# Designing a minibinder against a ThuA-like domain-containing protein from Bacillota

Target sequence: MIGGFYLYDTKSEDYQIKIVNKNNVVTKEQNDFIIHSEKYFLQSDPTNDVLAFGNFSGIDMPIAWTRNYGQGRVFYTALAHTVEELFSEESLEMILNGIDWCAEKII

Starting binder sequence: EEEEEEVEIIVEENKIRREFKIEGMDFKLKLRKLGEGSPLLQFMVKSKKPGDVKDLEKVIKAFEKQMKRLLKKFKKLQ

Backbone model:
């Protein structure tokens, strides 16, 4: 399915999103960025290709990944919960690239 | 085309979900209110047959329309 699920969250603060898989076409041209959002704790399936972590006071939490599902593809992210954060250039770029990757239109 | 399958699931009083399908790609956008804090916005896209997507521009345009609808509802929650 999605390859993970939500566990709990904490209060909003600034934290770094670390792009860890620069070889994946979804994130190959993205850099680390900072968002202001609640810290979301997720459980990610170990078979996921984790693209990005949120650094929560020294704990790296998977917040974006791809996975293959037979011949199918899945992109998931649990990003910022405000309109401004969803429309940030970094978040939108990742989302659009994820759509392109799921459609095999990005190389 | 903007007349794709659109499924809106009423899950809980503190959640709004938009689920829709565009050219065989499944989209899920979730807005959850967790306690008294800000809502969580989650995004998932899935394609069972990625090679069958014919017109990515059409997919993106339809997705952007659904995002605008979600943002409109989100503003009303504030």
């Amino acid at each position: 399915m999605i390859g993970g699920f939500y566990l709990y969250d904490t209060k909003s603060e600034d934290y770094q999103i670390k792009i860890v898989n620069k070889n994946n076409v979804v994130t190959k041209e993205q850099n680390d960025f900072i968002i202001h959002s609640e810290k979301y704790f997720l459980q990610s399936d170990p078979t996921n290709d984790v693209l990005a972590f949120g650094n929560f006071s020294g704990i790296d939490m998977p917040i974006a990944w791809t996975r293959n599902y037979g011949q199918g593809r899945v992109f998931y992210t649990a990003l910022a919960h405000t309109v401004e954060e969803l429309f940030s250039e970094e978040s939108l770029e990742m989302i659009l690239n994820g759509i392109d990757w799921c459609a095999e239109k990005i190389i | 085309e903007e007349e794709e399958e659109e499924v809106e699931i009423i899950v809980e009083e503190n959640k709004i979900r938009r689920e829709f399908k565009i050219e065989g790609m499944d989209f899920k956008l979730k807005l959850r209110k967790l306690g008294e804090g800000s809502p969580l916005l989650q995004f998932m896209v899935k394609s069972k047959k990625p090679g069958d997507v014919k017109d990515l521009e059409k997919v993106i345009k339809a997705f952007e329309k659904q995002m605008k609808r979600l943002l409109k509802k989100f503003k009303k929650l504030q």

All structures and binding outcomes here come from computational prediction, and none has been measured.

## Trial 1: Glu57→Asp

What does shortening an acidic side chain in the binder's helix do?

Result: The modelled interaction gets stronger. Neither glutamate nor aspartate keeps a lasting contact with the target, so the contacts do not explain the gain. Asp57 is carried forward.

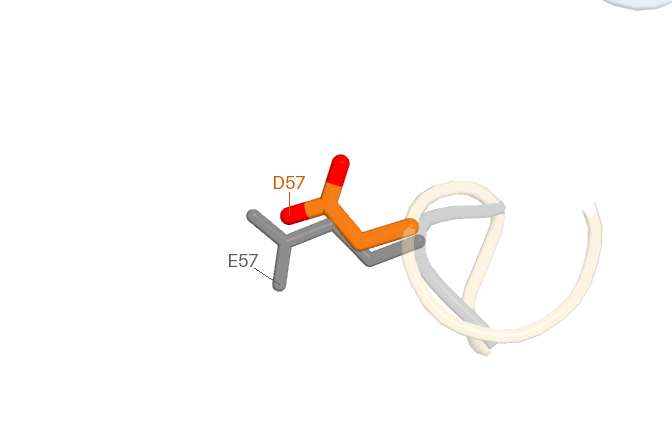
Glu57→Asp, with the old side chain gray and the new one orange; target residues, blue in these close-ups, are too distant to be drawn here. Here and below, any dashes link polar atoms that lie close in one sampled model; the text counts only contacts that most of the models share.

## Trial 2: Gly37→Ile + Phe74→Leu

What if the binder's fourth strand gains a branched side chain while its helix loses an aromatic ring?

Result: The modelled interaction weakens, and both edits are dropped. Binder Leu74 sits closer against target Val83 than phenylalanine did, but Ile37 only grazes target Glu38. Nearby, binder Pro39 loses its backbone hydrogen bond with target His81. Isoleucine may restrict a backbone that needs glycine's flexibility, though either edit could be responsible.

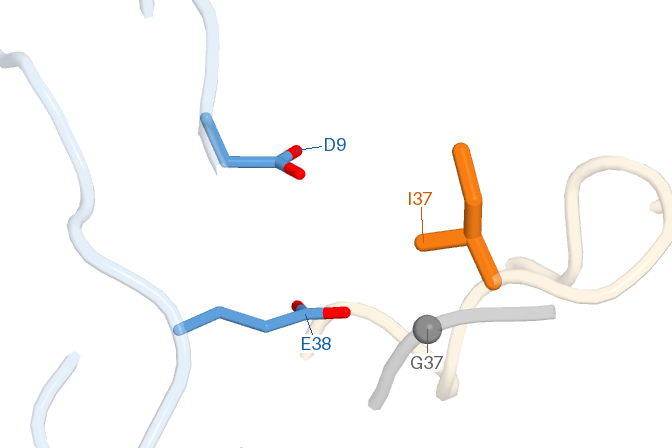
Gly37→Ile near target Asp9 and Glu38, with the old binder laid onto the new pose.

## Trial 3: Lys48→Thr + Leu56→Lys

How does the binder fare with a lysine removed from a loop and another added to its helix?

Result: The pair gives a weaker modelled interaction and is not kept. Binder position 48 only brushes the target with either side chain. Leu56 lies against target Asp100 and Lys105, whereas Lys56 touches Ala103 and forms a salt bridge with Glu104. Binder Val53 also loses its hydrogen bond to target Lys105, so the new charge pair may not repay the contacts given up.

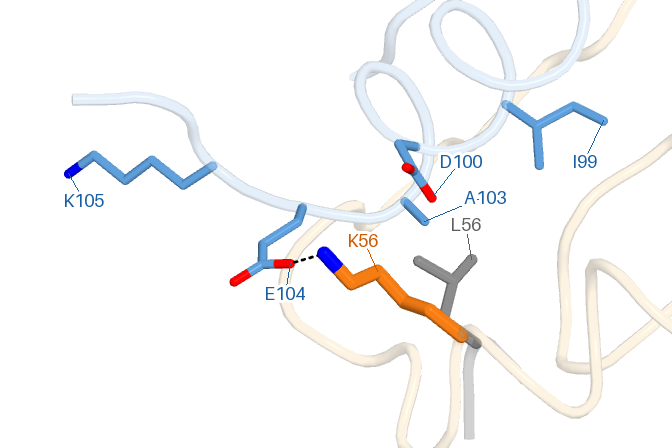
Leu56→Lys beside target Ile99, Asp100, Ala103, Glu104 and Lys105.

## Trial 4: Lys48→Tyr + Val59→Tyr

What happens with tyrosines at binder loop position 48 and helix position 59?

Result: The modelled interaction becomes much weaker, and the edits are discarded. Originally, binder Lys48 skims target Gln71 and Gly72, and Val59 skims target Ile99. The variant cannot be placed reliably on the target, so its contacts are unknown. Crowding by a large ring is one possible cause.

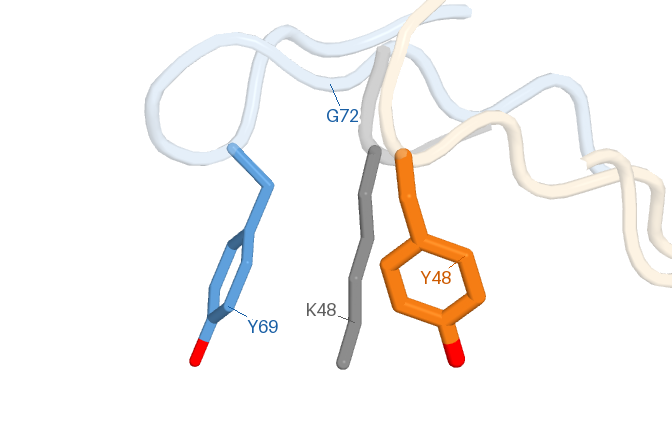
Lys48→Tyr near target Tyr69 and Gly72.

## Trial 5: Phe43→Trp + Lys68→Trp

What about one tryptophan in the binder's fourth strand and another in its helix?

Result: This greatly weakens the modelled interaction, so neither stays. Binder Phe43 nestles among target Phe75, Thr77, Ile95 and Ile99, while Lys68 has no regular partner on the target. The prediction finds no trustworthy arrangement for the variant. Tryptophan may be too large for the Phe43 site, but that edit is not tested alone.

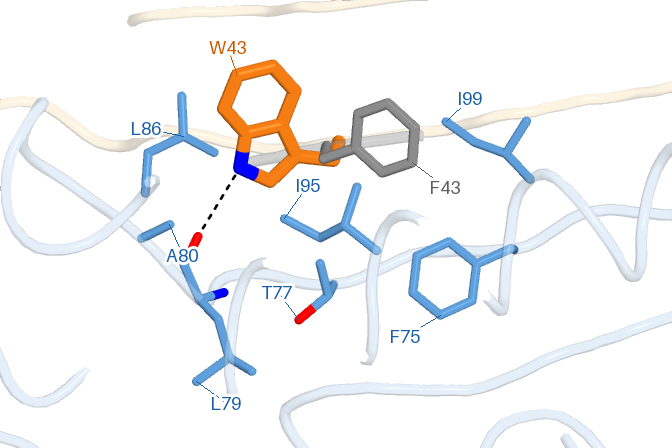
Phe43→Trp among target Phe75, Thr77, Leu79, Ala80, Leu86, Ile95 and Ile99.

## Trial 6: Ser38→Thr + Val45→Ile

What does adding a methyl group to each of two residues in the binder's fourth strand do?

Result: The modelled interaction is far weaker, and both edits are set aside. Binder Ile45 keeps valine's contacts with target Phe75, Ile99 and Cys102. Thr38 makes backbone hydrogen bonds to target Glu38 and Tyr40, but binder Pro39 loses its bond with target His81, and Leu40 leaves target Ala78 and Leu79. This rearrangement at the start of the strand may be the cost, although strain at position 45 remains possible.

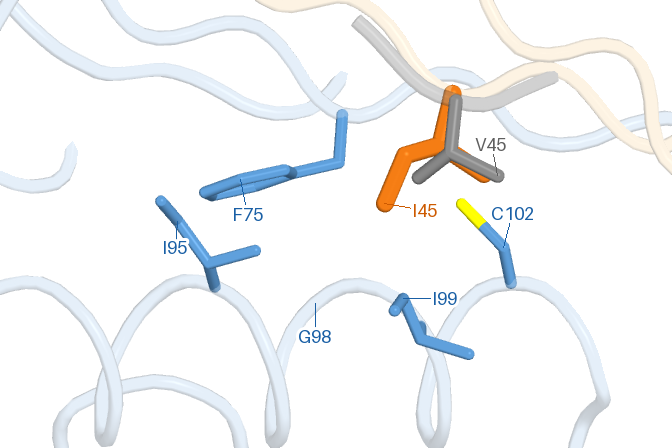
Val45→Ile beside target Phe75, Ile95, Gly98, Ile99 and Cys102.

## Trial 7: Leu41→Pro + Phe43→Leu

How does the same binder strand respond to a proline and a smaller hydrophobic side chain?

Result: A much weaker modelled interaction follows, and neither edit is retained. Binder Leu41 shares a backbone hydrogen bond with target Leu79 and touches Leu86. Proline, which has no backbone NH to donate, loses both contacts. Binder Leu43 still reaches target Thr77 and Ile95, but not Phe75 or Ile99, and the binder shifts on the target. Poorer strand pairing and looser packing could both contribute.

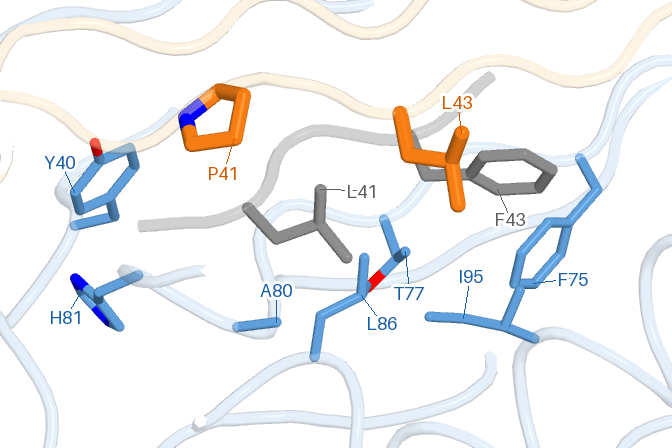
Leu41→Pro + Phe43→Leu with target Tyr40, Phe75, Thr77, Ala80, His81, Leu86 and Ile95.

## Trial 8: Gly35→Ser + Ile60→Lys

What comes of a hydroxyl in the binder loop before the fourth strand and a positive charge in the helix?

Result: The modelled interaction strengthens. Binder Gly35 only grazes target Glu38, whereas Ser35 hydrogen-bonds to target Asp9 through both backbone and side chain. Neighbouring Glu36 gains a bond to target Ser12. Binder Lys60 keeps isoleucine's contact with target Leu96 and adds a salt bridge to Asp100, as suits a long carbon chain with a charged tip. Either edit may supply the gain, and both join the best design so far.

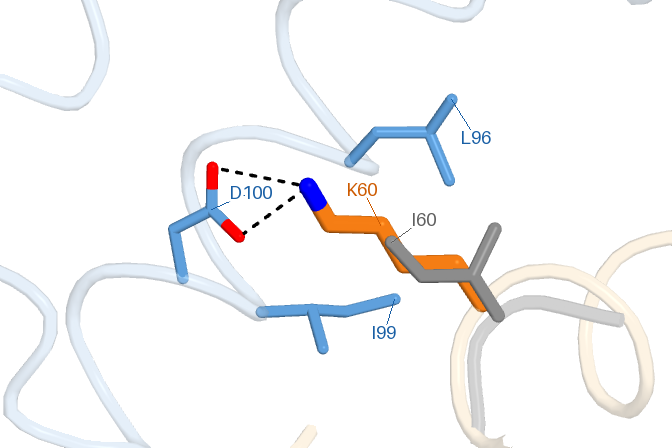
Ile60→Lys beside target Leu96, Ile99 and Asp100.

## Trial 9: Leu41→Glu + Met44→Val

What if the binder's fourth strand takes an acid at position 41 and a shorter side chain at 44?

Result: The modelled interaction gets much weaker, and the pair is dropped. Binder Glu41 lies against target Tyr40 and lacks leucine's backbone bond with Leu79. Binder Val44 keeps methionine's contact with target Ile2 but exchanges Val74 for Tyr76. A charge may be unsuitable near the target's hydrophobic Leu79 and Leu86, though the two edits cannot be separated.

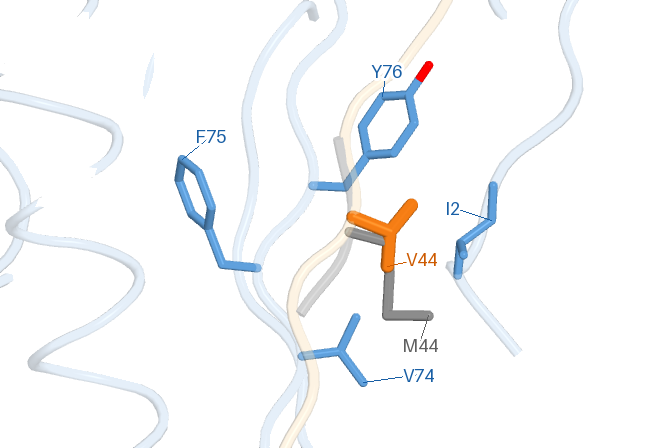
Met44→Val near target Ile2, Val74, Phe75 and Tyr76.

## Trial 10: Met25→Leu + Leu41→Phe

How do hydrophobic swaps in the binder's third and fourth strands fare?

Result: The modelled interaction is about the same, and the edits are not adopted. Binder Phe41 preserves the backbone bond with target Leu79 and reaches Phe87 and Ile95. Binder Leu25 still touches target Cys102 and Ala103 but loses Ile99. Position 41 appears to accept a larger hydrophobic group, with any benefit possibly offset at position 25.

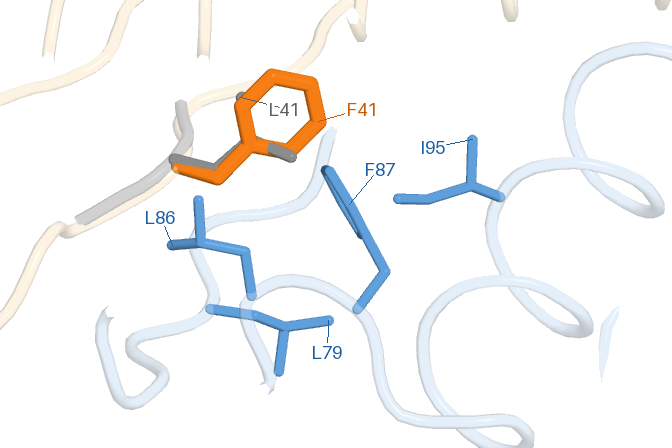
Leu41→Phe among target Leu79, Leu86, Phe87 and Ile95.

## Trial 11: Lys75→Gln

What does removing a positive charge near the end of the binder's helix do?

Result: There is little change in the modelled interaction, and Lys75 stays. Both side chains rest against target Val83, which suggests that their carbon portions matter more here than the charge.

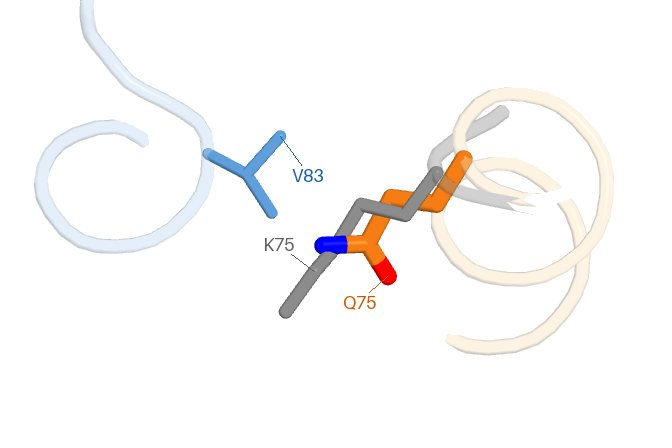
Lys75→Gln next to target Val83.

## Trial 12: Gln42→Thr

What happens when a polar side chain in the middle of the binder's fourth strand is shortened?

Result: The modelled interaction holds roughly steady, and Gln42 remains. Glutamine hydrogen-bonds to target Tyr76, while threonine touches Ala78 instead, and binder Leu34 gains a contact with target Tyr6. The hydrogen bond seems replaceable, perhaps because the new packing compensates.

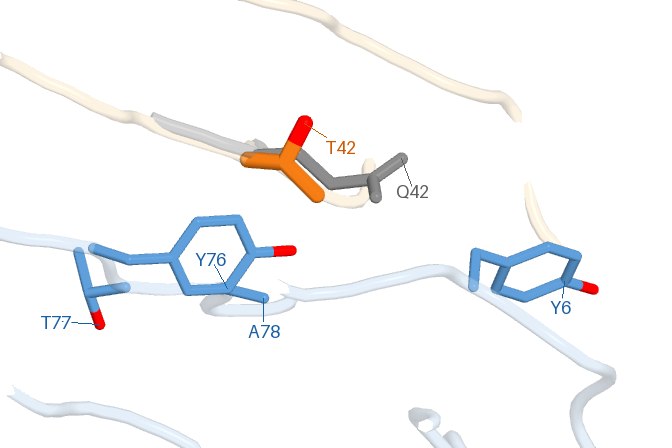
Gln42→Thr near target Tyr6, Tyr76, Thr77 and Ala78.

## Trial 13: Arg32→Ile

How does isoleucine compare with arginine in the binder's third strand?

Result: Isoleucine makes the modelled interaction weaker, so Arg32 is kept. Arginine lies against the ring of target Tyr6, a contact that the shorter isoleucine does not maintain. Binder Lys46 also loses touch with target Tyr69. Since this is a single edit, it suggests that reach matters more than hydrophobicity at position 32.

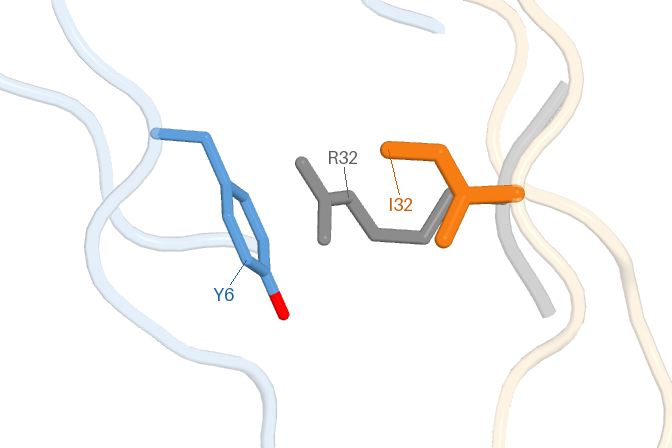
Arg32→Ile beside target Tyr6.

## Trial 14: Pro39→Ala + Leu71→Lys

What follows from replacing a proline in the binder's fourth strand and putting a lysine in its helix?

Result: The pair yields a stronger modelled interaction. Binder Ala39 gives up proline's packing against target His81, Thr82, Val83 and Leu86 but keeps the backbone bond with His81. Binder Lys71 loses target Leu86, retains Val83 and Phe87, and forms a salt bridge with Glu84. Binder Gln42 also gains a bond to the backbone of target Gly4. The charge pair, a less constrained strand or both may help, and both edits are carried forward.

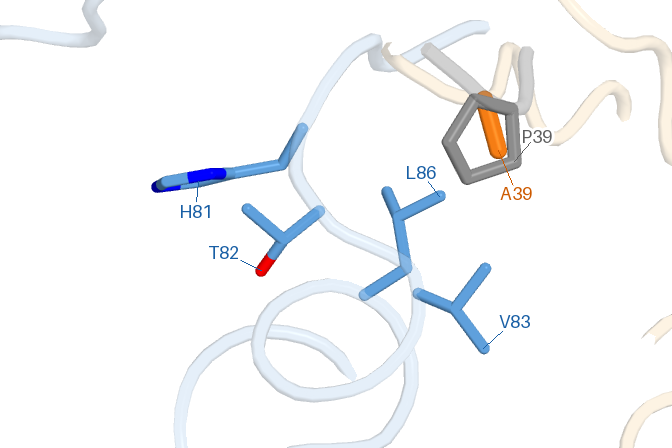
Pro39→Ala near target His81, Thr82, Val83 and Leu86.

## Trial 15: Ala39→Ser + Lys71→Glu

What if those same binder positions take a hydroxyl and a negative charge?

Result: The modelled interaction gets weaker, leaving the best design so far unchanged. Binder Ser39 keeps the backbone bond with target His81. Binder Glu71 touches target Leu86 and Phe87, but the Val83 contact and the Glu84 salt bridge are gone. Repulsion between the two glutamates is a plausible cause, though serine may play a part.

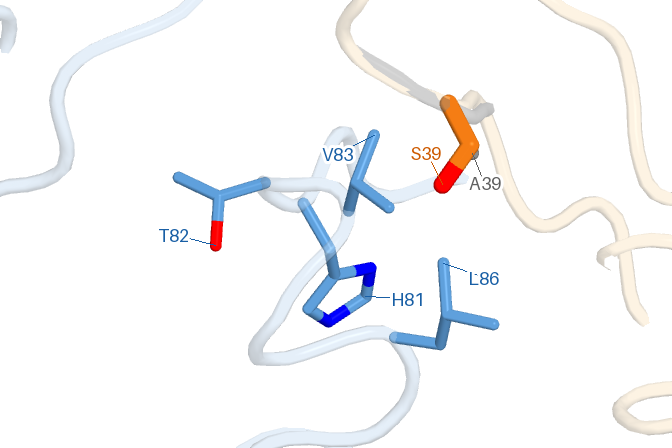
Ala39→Ser near target His81, Thr82, Val83 and Leu86.

## Trial 16: Leu34→Phe + Glu36→Leu

How does the binder respond to more hydrophobic residues in its third strand and the following loop?

Result: The modelled interaction weakens sharply, and neither edit is kept. Binder Phe34 touches target Tyr6 and Tyr40 in place of Asp9 and Glu38. Leu36 loses all of glutamate's hydrogen bonds to target Ser12 and Glu38. The backbone bonds from binder Ser35 and Gly37 also disappear, as does the contact between binder Arg32 and target Tyr6. Disruption of the loop's polar network probably contributes.

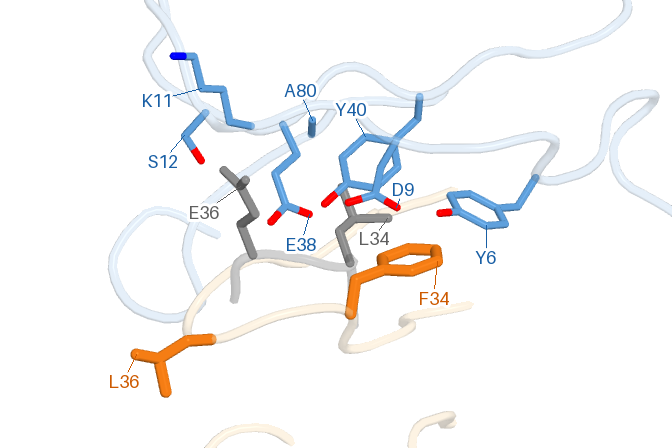
Leu34→Phe + Glu36→Leu with target Tyr6, Asp9, Lys11, Ser12, Glu38, Tyr40 and Ala80.

## Trial 17: Glu36→Tyr + Met67→Asn

What about an aromatic ring in that binder loop and a small amide in the helix?

Result: These edits leave the modelled interaction much weaker and are dropped. Binder Tyr36 lies against target Thr10, Lys11 and Glu38 and keeps the backbone bond to Glu38, but loses the bonds to Ser12. Binder Asn67 still touches target Phe87, although an amide offers that ring less hydrophobic surface than methionine. Both replacements of Glu36 lose Ser12, which suggests that this contact matters, but neither is tested alone.

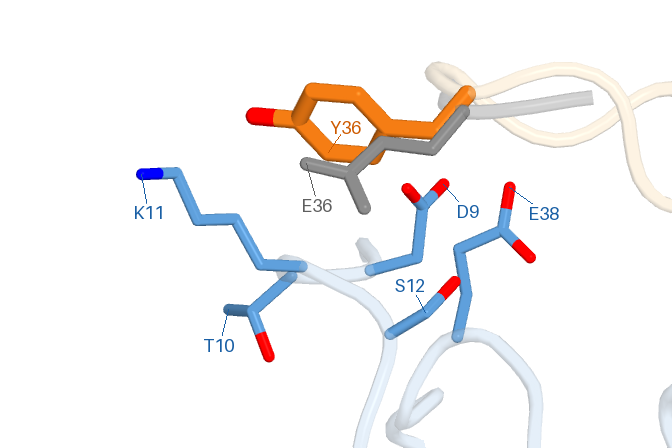
Glu36→Tyr beside target Asp9, Thr10, Lys11, Ser12 and Glu38.

## The final design

The best design overall comes from trial 14 and carries Gly35→Ser + Pro39→Ala + Glu57→Asp + Ile60→Lys + Leu71→Lys. Its modelled interaction is much stronger than that of the starting binder, and the interface is predicted with confidence.

Final binder sequence: EEEEEEVEIIVEENKIRREFKIEGMDFKLKLRKLSEGSALLQFMVKSKKPGDVKDLDKVKKAFEKQMKRLKKKFKKLQ

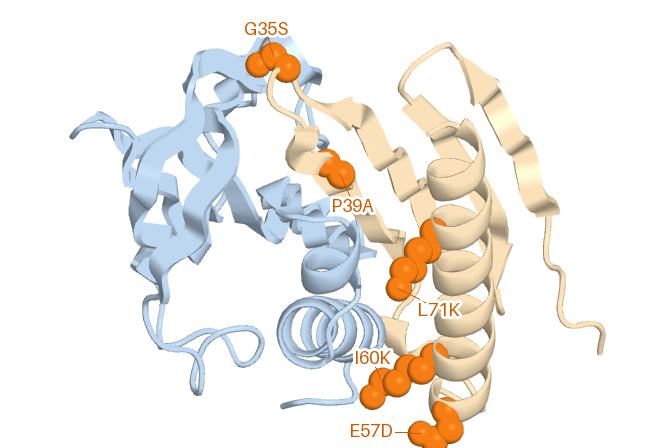
The final complex, with the target pale blue, the binder pale orange and the side chains that differ from the start shown as orange spheres.

## What this target wants from a binder

The predictions favor a binder strand paired with the target's own, with binder positions 39, 41, 43, 45 and 47 making backbone hydrogen bonds to target His81, Leu79, Thr77, Phe75 and Arg73. Position 41 appears to need a hydrophobic residue such as leucine or phenylalanine. Phe43 and Val45 cover the hydrophobic patch around target Phe75 and Ile99, with binder Met25, Phe27 and Phe63 also packing nearby.

Around this core, the favored design has lysines at binder positions 60 and 71, each combining nonpolar contact with a salt bridge, to target Asp100 and Glu84 respectively. Polar Ser35 and Glu36 tie the binder's loop to target Asp9, Ser12 and Glu38, and the long Arg32 reaches target Tyr6. Asp57 is favored for reasons the contacts do not reveal, while positions 42 and 75 tolerate the polar substitutions tried.

The predictions argue against isoleucine at binder position 32. From paired edits, and so less certainly, they also argue against proline or glutamate at 41, resizing Phe43, added bulk at 37, 38 or 45, leucine or tyrosine at 36, tyrosines at 48 and 59, and an acid at 71.